Designing a minibinder against MraZ

The target was the transcriptional regulator MraZ from a Myxococcales bacterium.

Target sequence: MSNDVSKHTTGVAVEGQHEHTVDGKGRVSIPSEFRLALGLEDGSELIITRHLNERCLLVYWPEAWDALKEQIAQAPPRLGSALRRVVCGAARRVRVDRLGRIQVPQTFRNYAELEGKCFLMGQGGLIEIWSMSVWDLTHGPDAYGDYDLSTFNL

Starting binder, 65 residues: MREVIYRLAEDYVRKYSDVKDPEVFTNLSNLTYSLVVLLAGIDFEKQSDEEILRKAIAKLKELLE

Here is the predicted structure of the unmutated complex.
Amino acid sequence: MSNDVSKHTTGVAVEGQHEHTVDGKGRVSIPSEFRLALGLEDGSELIITRHLNERCLLVYWPEAWDALKEQIAQAPPRLGSALRRVVCGAARRVRVDRLGRIQVPQTFRNYAELEGKCFLMGQGGLIEIWSMSVWDLTHGPDAYGDYDLSTFNL
Amino acid sequence: MREVIYRLAEDYVRKYSDVKDPEVFTNLSNLTYSLVVLLAGIDFEKQSDEEILRKAIAKLKELLE
């Protein structure tokens, strides 16, 4: 061991919410914190797919994507086949440009209603992309107005 | 009801897979839950608990066969 940098094998994880904007060409910046943690450079490949039930997008780096595929391979055969069809079949590979952005395919922008302001949220082993307006309507303070969630500091 | 359907998905993965890694087990359970909700056309806001439960059970049985 030639240096005393901790021998920790850092499991790559990203956490936190970052506000960004989807530009007119459909590009969105990957937060600099996430780019540093993931070692993303110009030309780095990411995998984007849609969430099965929520109107958001899921972004994986190659190692996380391979881990996901291996987990699906451990599922019972019919479940595994269905998951591969829906999850892997919808996936698109995108590349980070020299400004740290990815271009989100139009079909995904339509699915997630991505226009203008968005959140990129680290979920440990993946990144979620949410339209800010969709997020606010479904998970923001006003989404629970009938229940007065303000008393629960939500 | 969401918790009930998630529990069904979790029990399915526990019973029909040999997964031992807790993280993998949890991820498969979440994926199974999401897949069942999607493929069974479950709408927690518009459907009764009875209809939701029936649809989830039927879909999980279909995934066995």
């Amino acid at each position: 061991m030639s240096n005393d940098v901790s021998k920790h094998t850092t499991g790559v994880a990203v956490e936190g919410q970052h506000e960004h904007t989807v530009d007119g060409k459909g590009r969105v910046s990957i937060p600099s914190e996430f780019r540093l943690a993931l070692g993303l450079e110009d030309g780095s490949e990411l995998i984007i797919t849609r969430h099965l039930n929520e109107r958001c997008l899921l972004v994986y780096w190659p190692e996380a994507w391979d881990a996901l595929k291996e987990q699906i391979a451990q599922a019972p055969p019919r479940l595994g086949s269905a998951l591969r069809r829906v999850v892997c079949g919808a996936a698109r590979r995108v590349r980070v440009d020299r400004l740290g952005r990815i271009q989100v395919p139009q079909t995904f922008r339509n699915y997630a209603e991505l226009e203008g302001k968005c959140f990129l949220m680290g979920q440990g082993g993946l990144i979620e992309i949410w339209s800010m307006s969709v997020w606010d309507l479904t998970h923001g303070p006003d989404a629970y107005g009938d229940y007065d969630l303000s008393t629960f500091n939500l | 009801m969401r918790e009930v359907i998630y529990r069904l998905a979790e029990d399915y993965v526990r019973k029909y897979s040999d997964v031992k890694d807790p993280e993998v087990f949890t991820n498969l359970s979440n994926l199974t839950y999401s897949l069942v909700v999607l493929l069974a056309g479950i709408d927690f806001e518009k459907q009764s608990d009875e209809e939701i439960l029936r649809k989830a059970i039927a879909k999980l049985k279909e995934l066995l066969e």

The site combined helical target residues, including Q71, R78, L79, A82, L83 and V86, with strand residue R50 and loop residues such as L52, N53, P76 and N153. All structures and changes in binding described here were computed, not measured. Each mutant was made from the best design so far, called the baseline, and compared with it.

1. V19L/V37G/E65D ranked far worse. The binder's loop residue V19 had rested on target Q74, and V37 in helix 2 on target N53; neither replacement kept a steady contact. The shorter aspartate at the binder's C-terminus only grazed target R78, losing a backbone hydrogen bond. The pose shifted, and no single edit could be blamed.

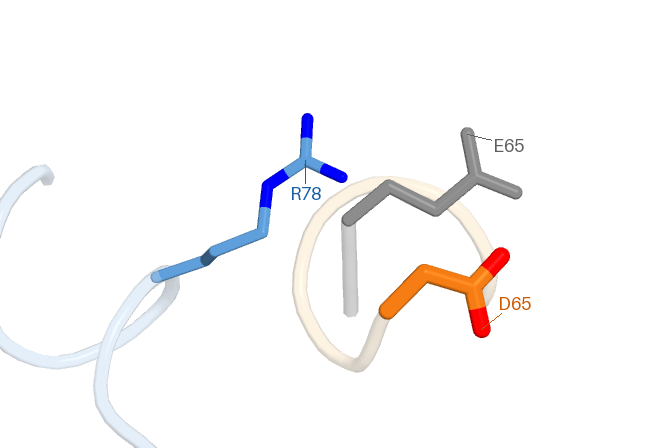
E65D beside target R78, with the old side chain gray, the new one orange and target residues blue. These views use one predicted model apiece and draw its polar contacts as dashes; the discussion ignores those that don't recur across predictions.

2. V24S/L35H/L39Q, all in helix 2, was expected to hurt badly. No reliable pose emerged, so the new contacts were unknown. Binder V24 had touched target Q71, L35 had sat against target A82, L83 and V86, and L39 had brushed A82. Polar replacements plausibly suited that nonpolar patch poorly.

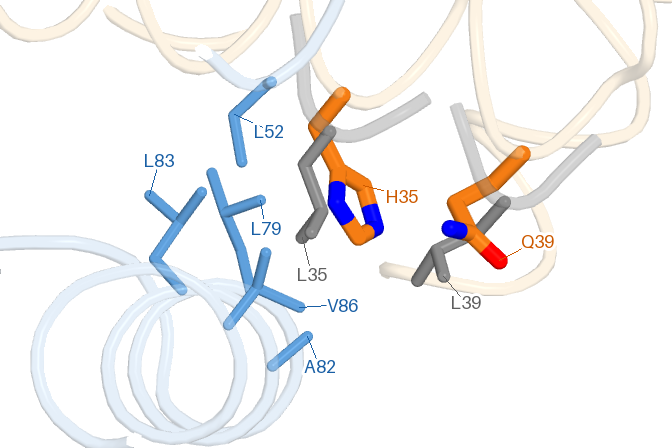
L35H and L39Q with target L52, L79, A82, L83 and V86.

3. V24S alone ranked about level with the baseline and was not kept. Serine preserved the packing on target Q71 and added a hydrogen bond to it, while other contacts came and went. This pointed to L35H, L39Q or both as the likelier trouble in the previous mutant.

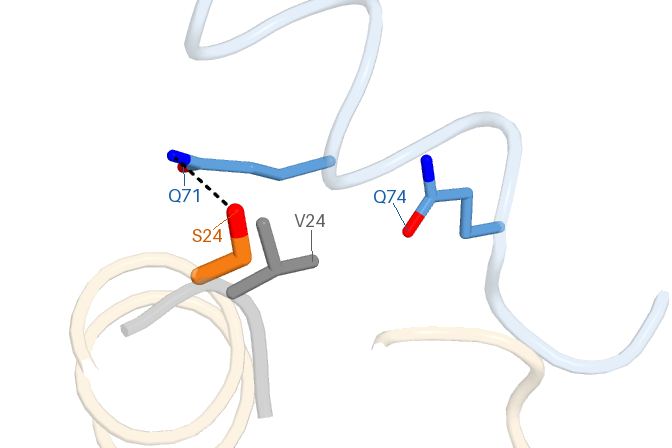
V24S with target Q71 and Q74.

4. L38Y was expected to help, and became the baseline. In helix 2, leucine had packed against target L52. Tyrosine kept that contact, reached target V86 and hydrogen-bonded to target R50 as the pose shifted. A ring with a polar tip seemed well suited to a nonpolar surface bordered by arginine.

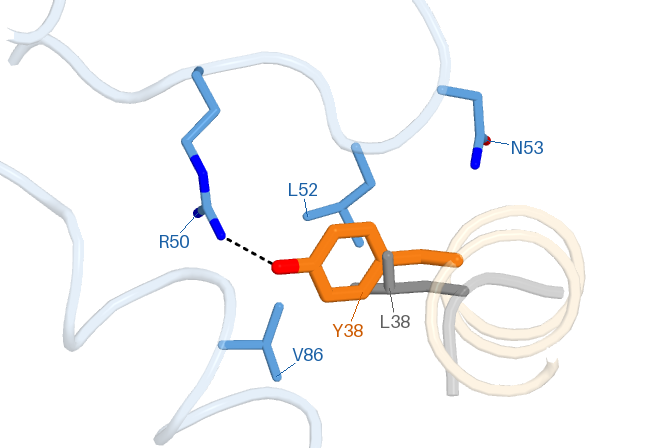
L38Y with target R50, L52, N53 and V86.

5. With L31V, the design ranked far worse. This helix 2 position touched target L83 before and after, so the contacts alone did not explain the drop. The pose moved, however, and valine's shorter reach and weaker preference for helices may have contributed.

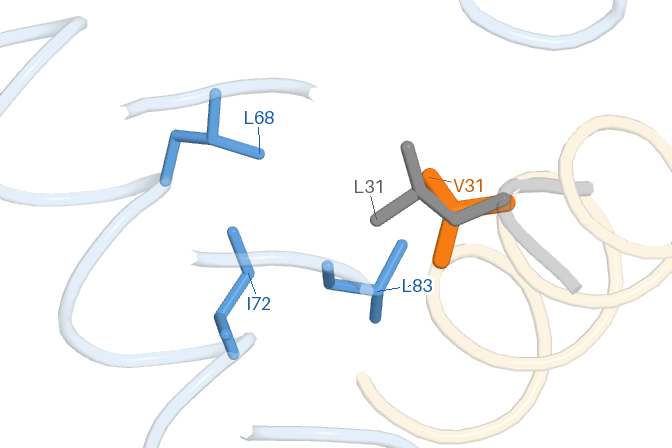
L31V with target L68, I72 and L83.

6. L64F, in helix 3, was expected to make little difference and was not adopted. Phenylalanine lay against target P76 and L79 just as leucine had, suggesting room for a larger nonpolar group but no reward for it.

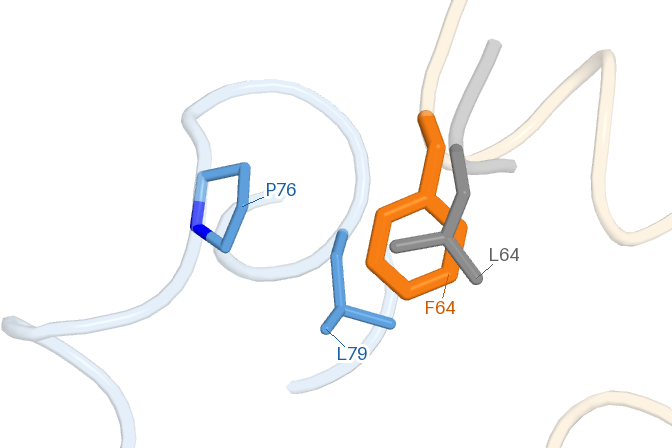
L64F with target P76 and L79.

7. Y38T ranked far worse. Threonine hydrogen-bonded to the backbone of target L52, but gave up tyrosine's packing on L52 and V86 and its bond to target R50. Backbone hydrogen bonds from binder S34 to target N53 and binder E62 to target R78 also disappeared. Threonine was probably too small to cover this surface.

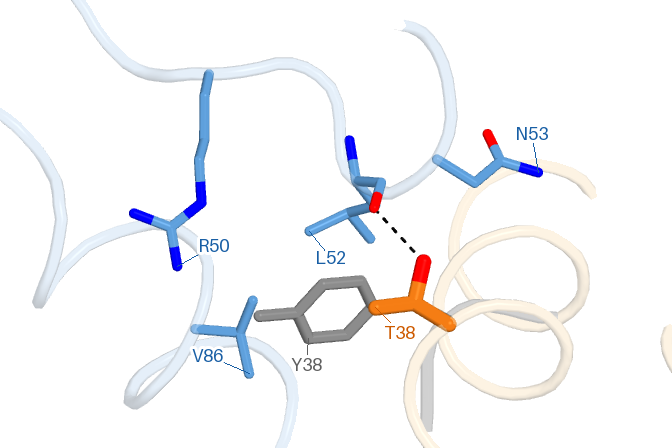
Y38T with target R50, L52, N53 and V86.

8. Y38W was expected to hurt. Tryptophan retained the contacts with target L52 and V86 and leaned on target R50 and Y111, but the hydrogen bond to R50 was lost and the pose shifted. Shape or polarity apparently mattered beyond sheer bulk.

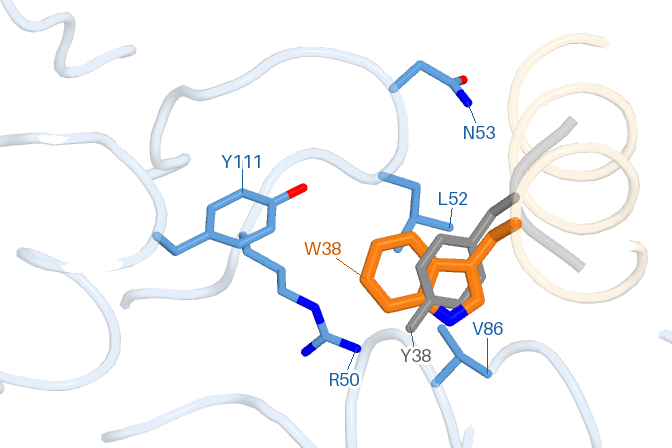
Y38W with target R50, L52, N53, V86 and Y111.

9. L35S ranked far below the baseline. Where leucine had nestled against target A82, L83 and V86, serine only skimmed L52, L83 and V86. The pose changed, and binder E62 lost its backbone bond to target R78. A small polar side chain likely left this hydrophobic patch underfilled.

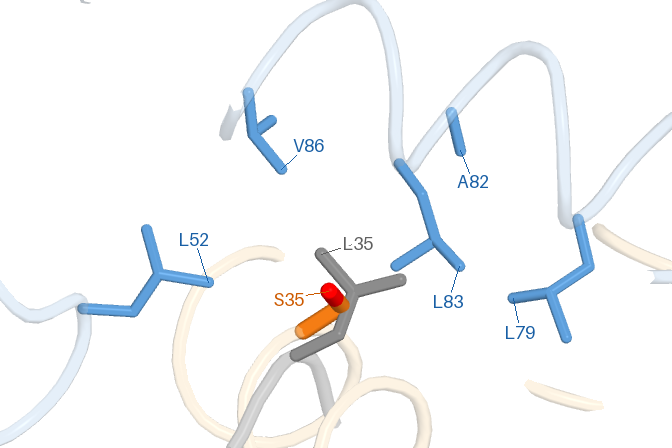
L35S with target L52, L79, A82, L83 and V86.

10. R2K/E23K/S34N ranked better and was carried forward. In helix 1, K2 gained a faint contact with target Y147, while in helix 2, K23 lost glutamate's faint contact with target T9. Binder N34 hydrogen-bonded to target N53 as serine had, including through the backbone, but no longer packed on target L52. The pose shifted, and Y38 no longer showed its bond to target R50. These contacts did not explain the gain, and no edit was tested alone.

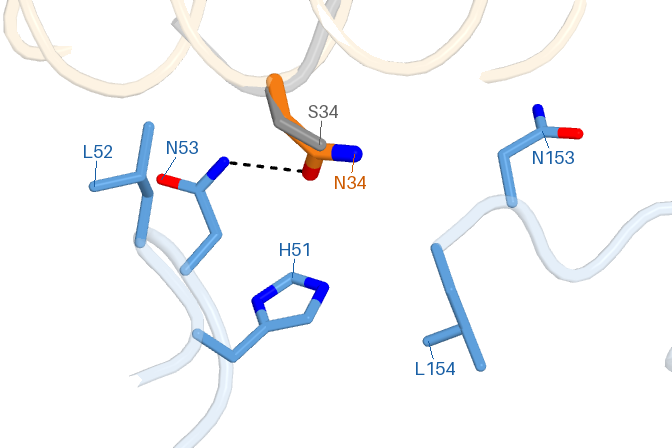
S34N with target H51, L52, N53, N153 and L154.

11. Y6F/V37A/Y38I was expected to hurt greatly. Position 6 in helix 1 lost its light touch on target N153, and alanine scarcely reached target N53, where valine had packed. Isoleucine merely grazed target L52 and N53 in place of tyrosine's packing on L52 and V86. Losing the ring was a plausible cause, given Y38T, though it was not isolated here.

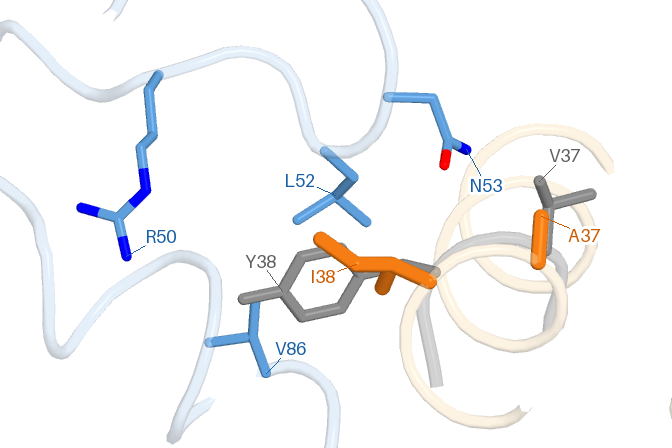
Y38I and V37A with target R50, L52, N53 and V86.

12. N30G/E62D/E65R ranked worse. Glycine in helix 2 dropped weak contacts with target N153 and L154. Both glutamates had made backbone hydrogen bonds to target R78; now D62 in helix 3 hardly touched it, and R65 packed against it, bringing positive charges together. Repulsion may have contributed, as may glycine's tendency to loosen helices.

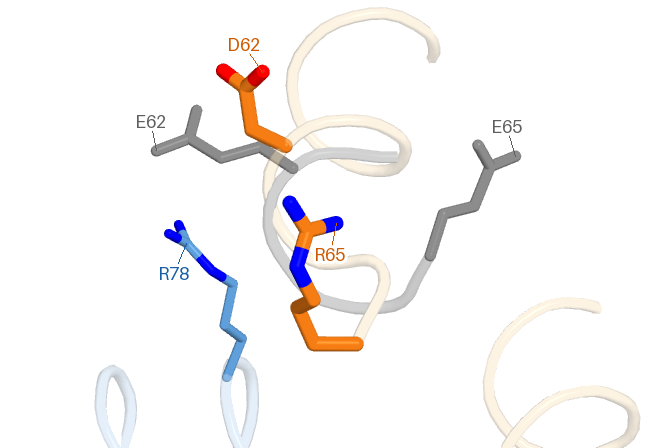
E65R and E62D near target R78, with the old binder laid onto the new pose.

13. Y6S/V37E/E62K ranked far worse. Binder E37 kept valine's packing on target N53 and added a hydrogen bond, but binder N34 lost one to the same residue. S6 left target N153, and K62 lost the backbone bond to target R78. Placing lysine near that arginine was one possible cause among several.

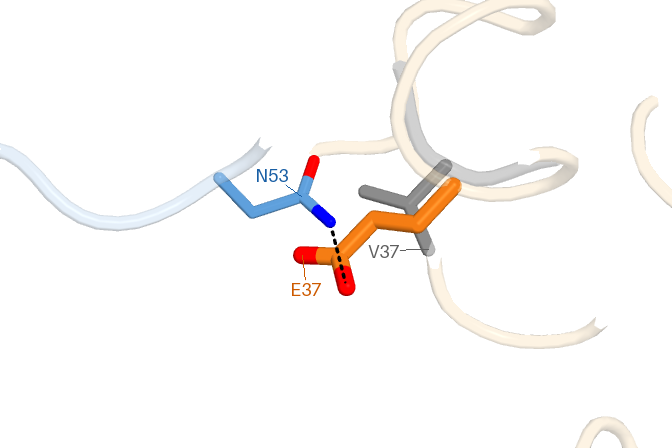
V37E with target N53.

14. For Y6K, the expected effect was roughly neutral, and the baseline stayed. Tyrosine had only brushed target N153, and lysine made no lasting contact. Position 6 therefore seemed an unlikely source of the losses in mutants 11 and 13.

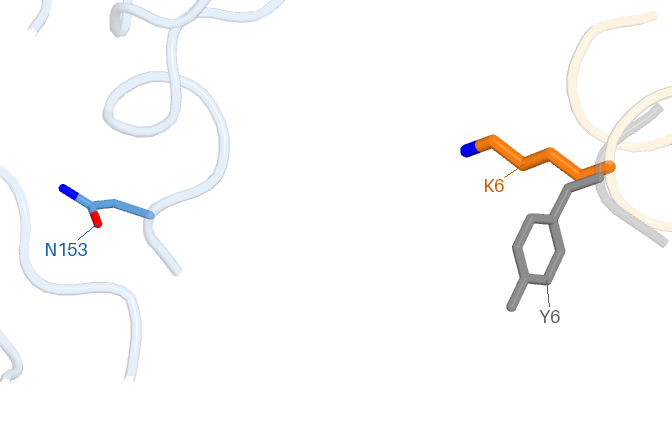
Y6K with target N153.

15. N30S ranked about the same and was set aside. Serine gave up asparagine's slight contacts with target N153 and L154, while binder Y38 gained a backbone hydrogen bond to target N53. Those peripheral contacts appeared dispensable.

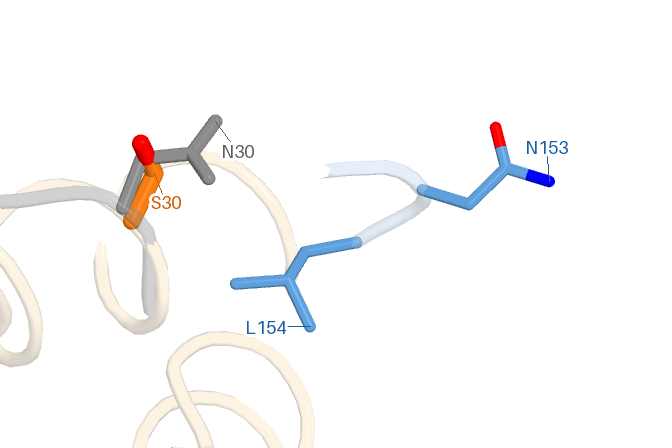
N30S with target N153 and L154.

16. Y33D/E62S/L64Q was expected to hurt severely. Binder Y33 in helix 2 had packed on target N153, E62 had bonded through its backbone to target R78, and L64 had covered target L79. The mutant could not be placed with confidence, so blaming the loss of nonpolar packing remained a guess.

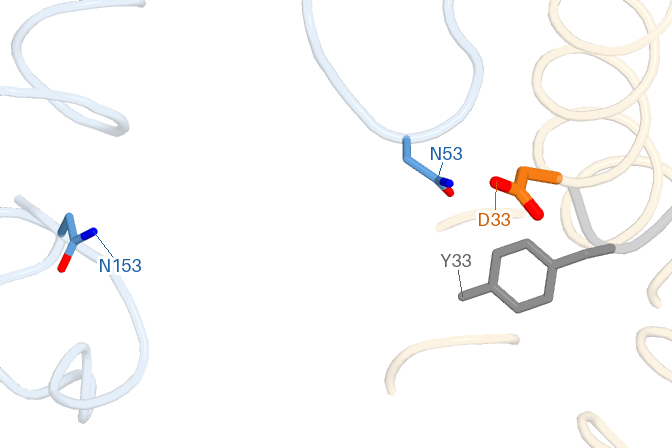
Y33D with target N53 and N153.

17. V37I/Y38R/L63F ranked far worse. Binder I37 still met target N53, and R38 still lay on target L52 and V86, though it brought a positive charge into the region of target R50. In helix 3, F63 kept leucine's packing on target L79 and reached A82, but lost the backbone-to-backbone bond with L79, and binder L64 came off that residue too. Either the charge or the added bulk could have been responsible.

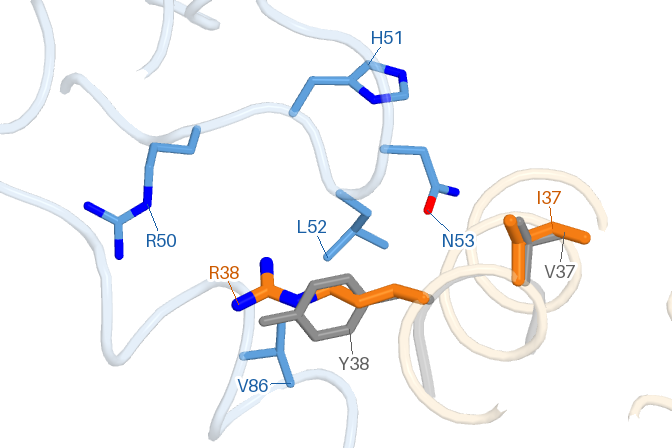
Y38R and V37I with target R50, H51, L52, N53 and V86.

The best design overall was mutant 10, carrying R2K/E23K/S34N/L38Y. It ranked far better than the start, and its interface was predicted with confidence.

Final sequence: MKEVIYRLAEDYVRKYSDVKDPKVFTNLSNLTYNLVVYLAGIDFEKQSDEEILRKAIAKLKELLE

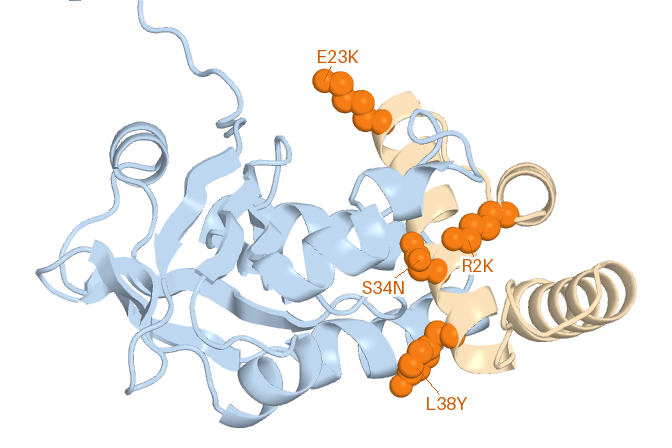
The final complex, with the target pale blue, the binder pale orange and side chains that differ from the start as orange spheres.

The predictions favored a hydrophobic face on binder helix 2, with leucine at 31 against target L83 and leucine at 35 against target A82, L83 and V86. Shortening either alone was very costly. At binder position 38, over target L52 and V86, tyrosine outranked leucine, tryptophan and threonine, although its bond to target R50 did not persist.

Around that core, the favored design offered hydrogen-bonding side chains at binder 27 and 34 for target Q71 and N53, with binder V37 also resting on N53. Binder L63 and L64 covered target L79, and E62 and E65 held target R78 through backbone bonds, though these positions, apart from 64, were changed only in combination. Binder positions 6, 24, 30 and 64 each tolerated a substitution. The predictions argued against small or polar residues at 35, small ones at 38 and, more tentatively, positive charge near target R50 or R78.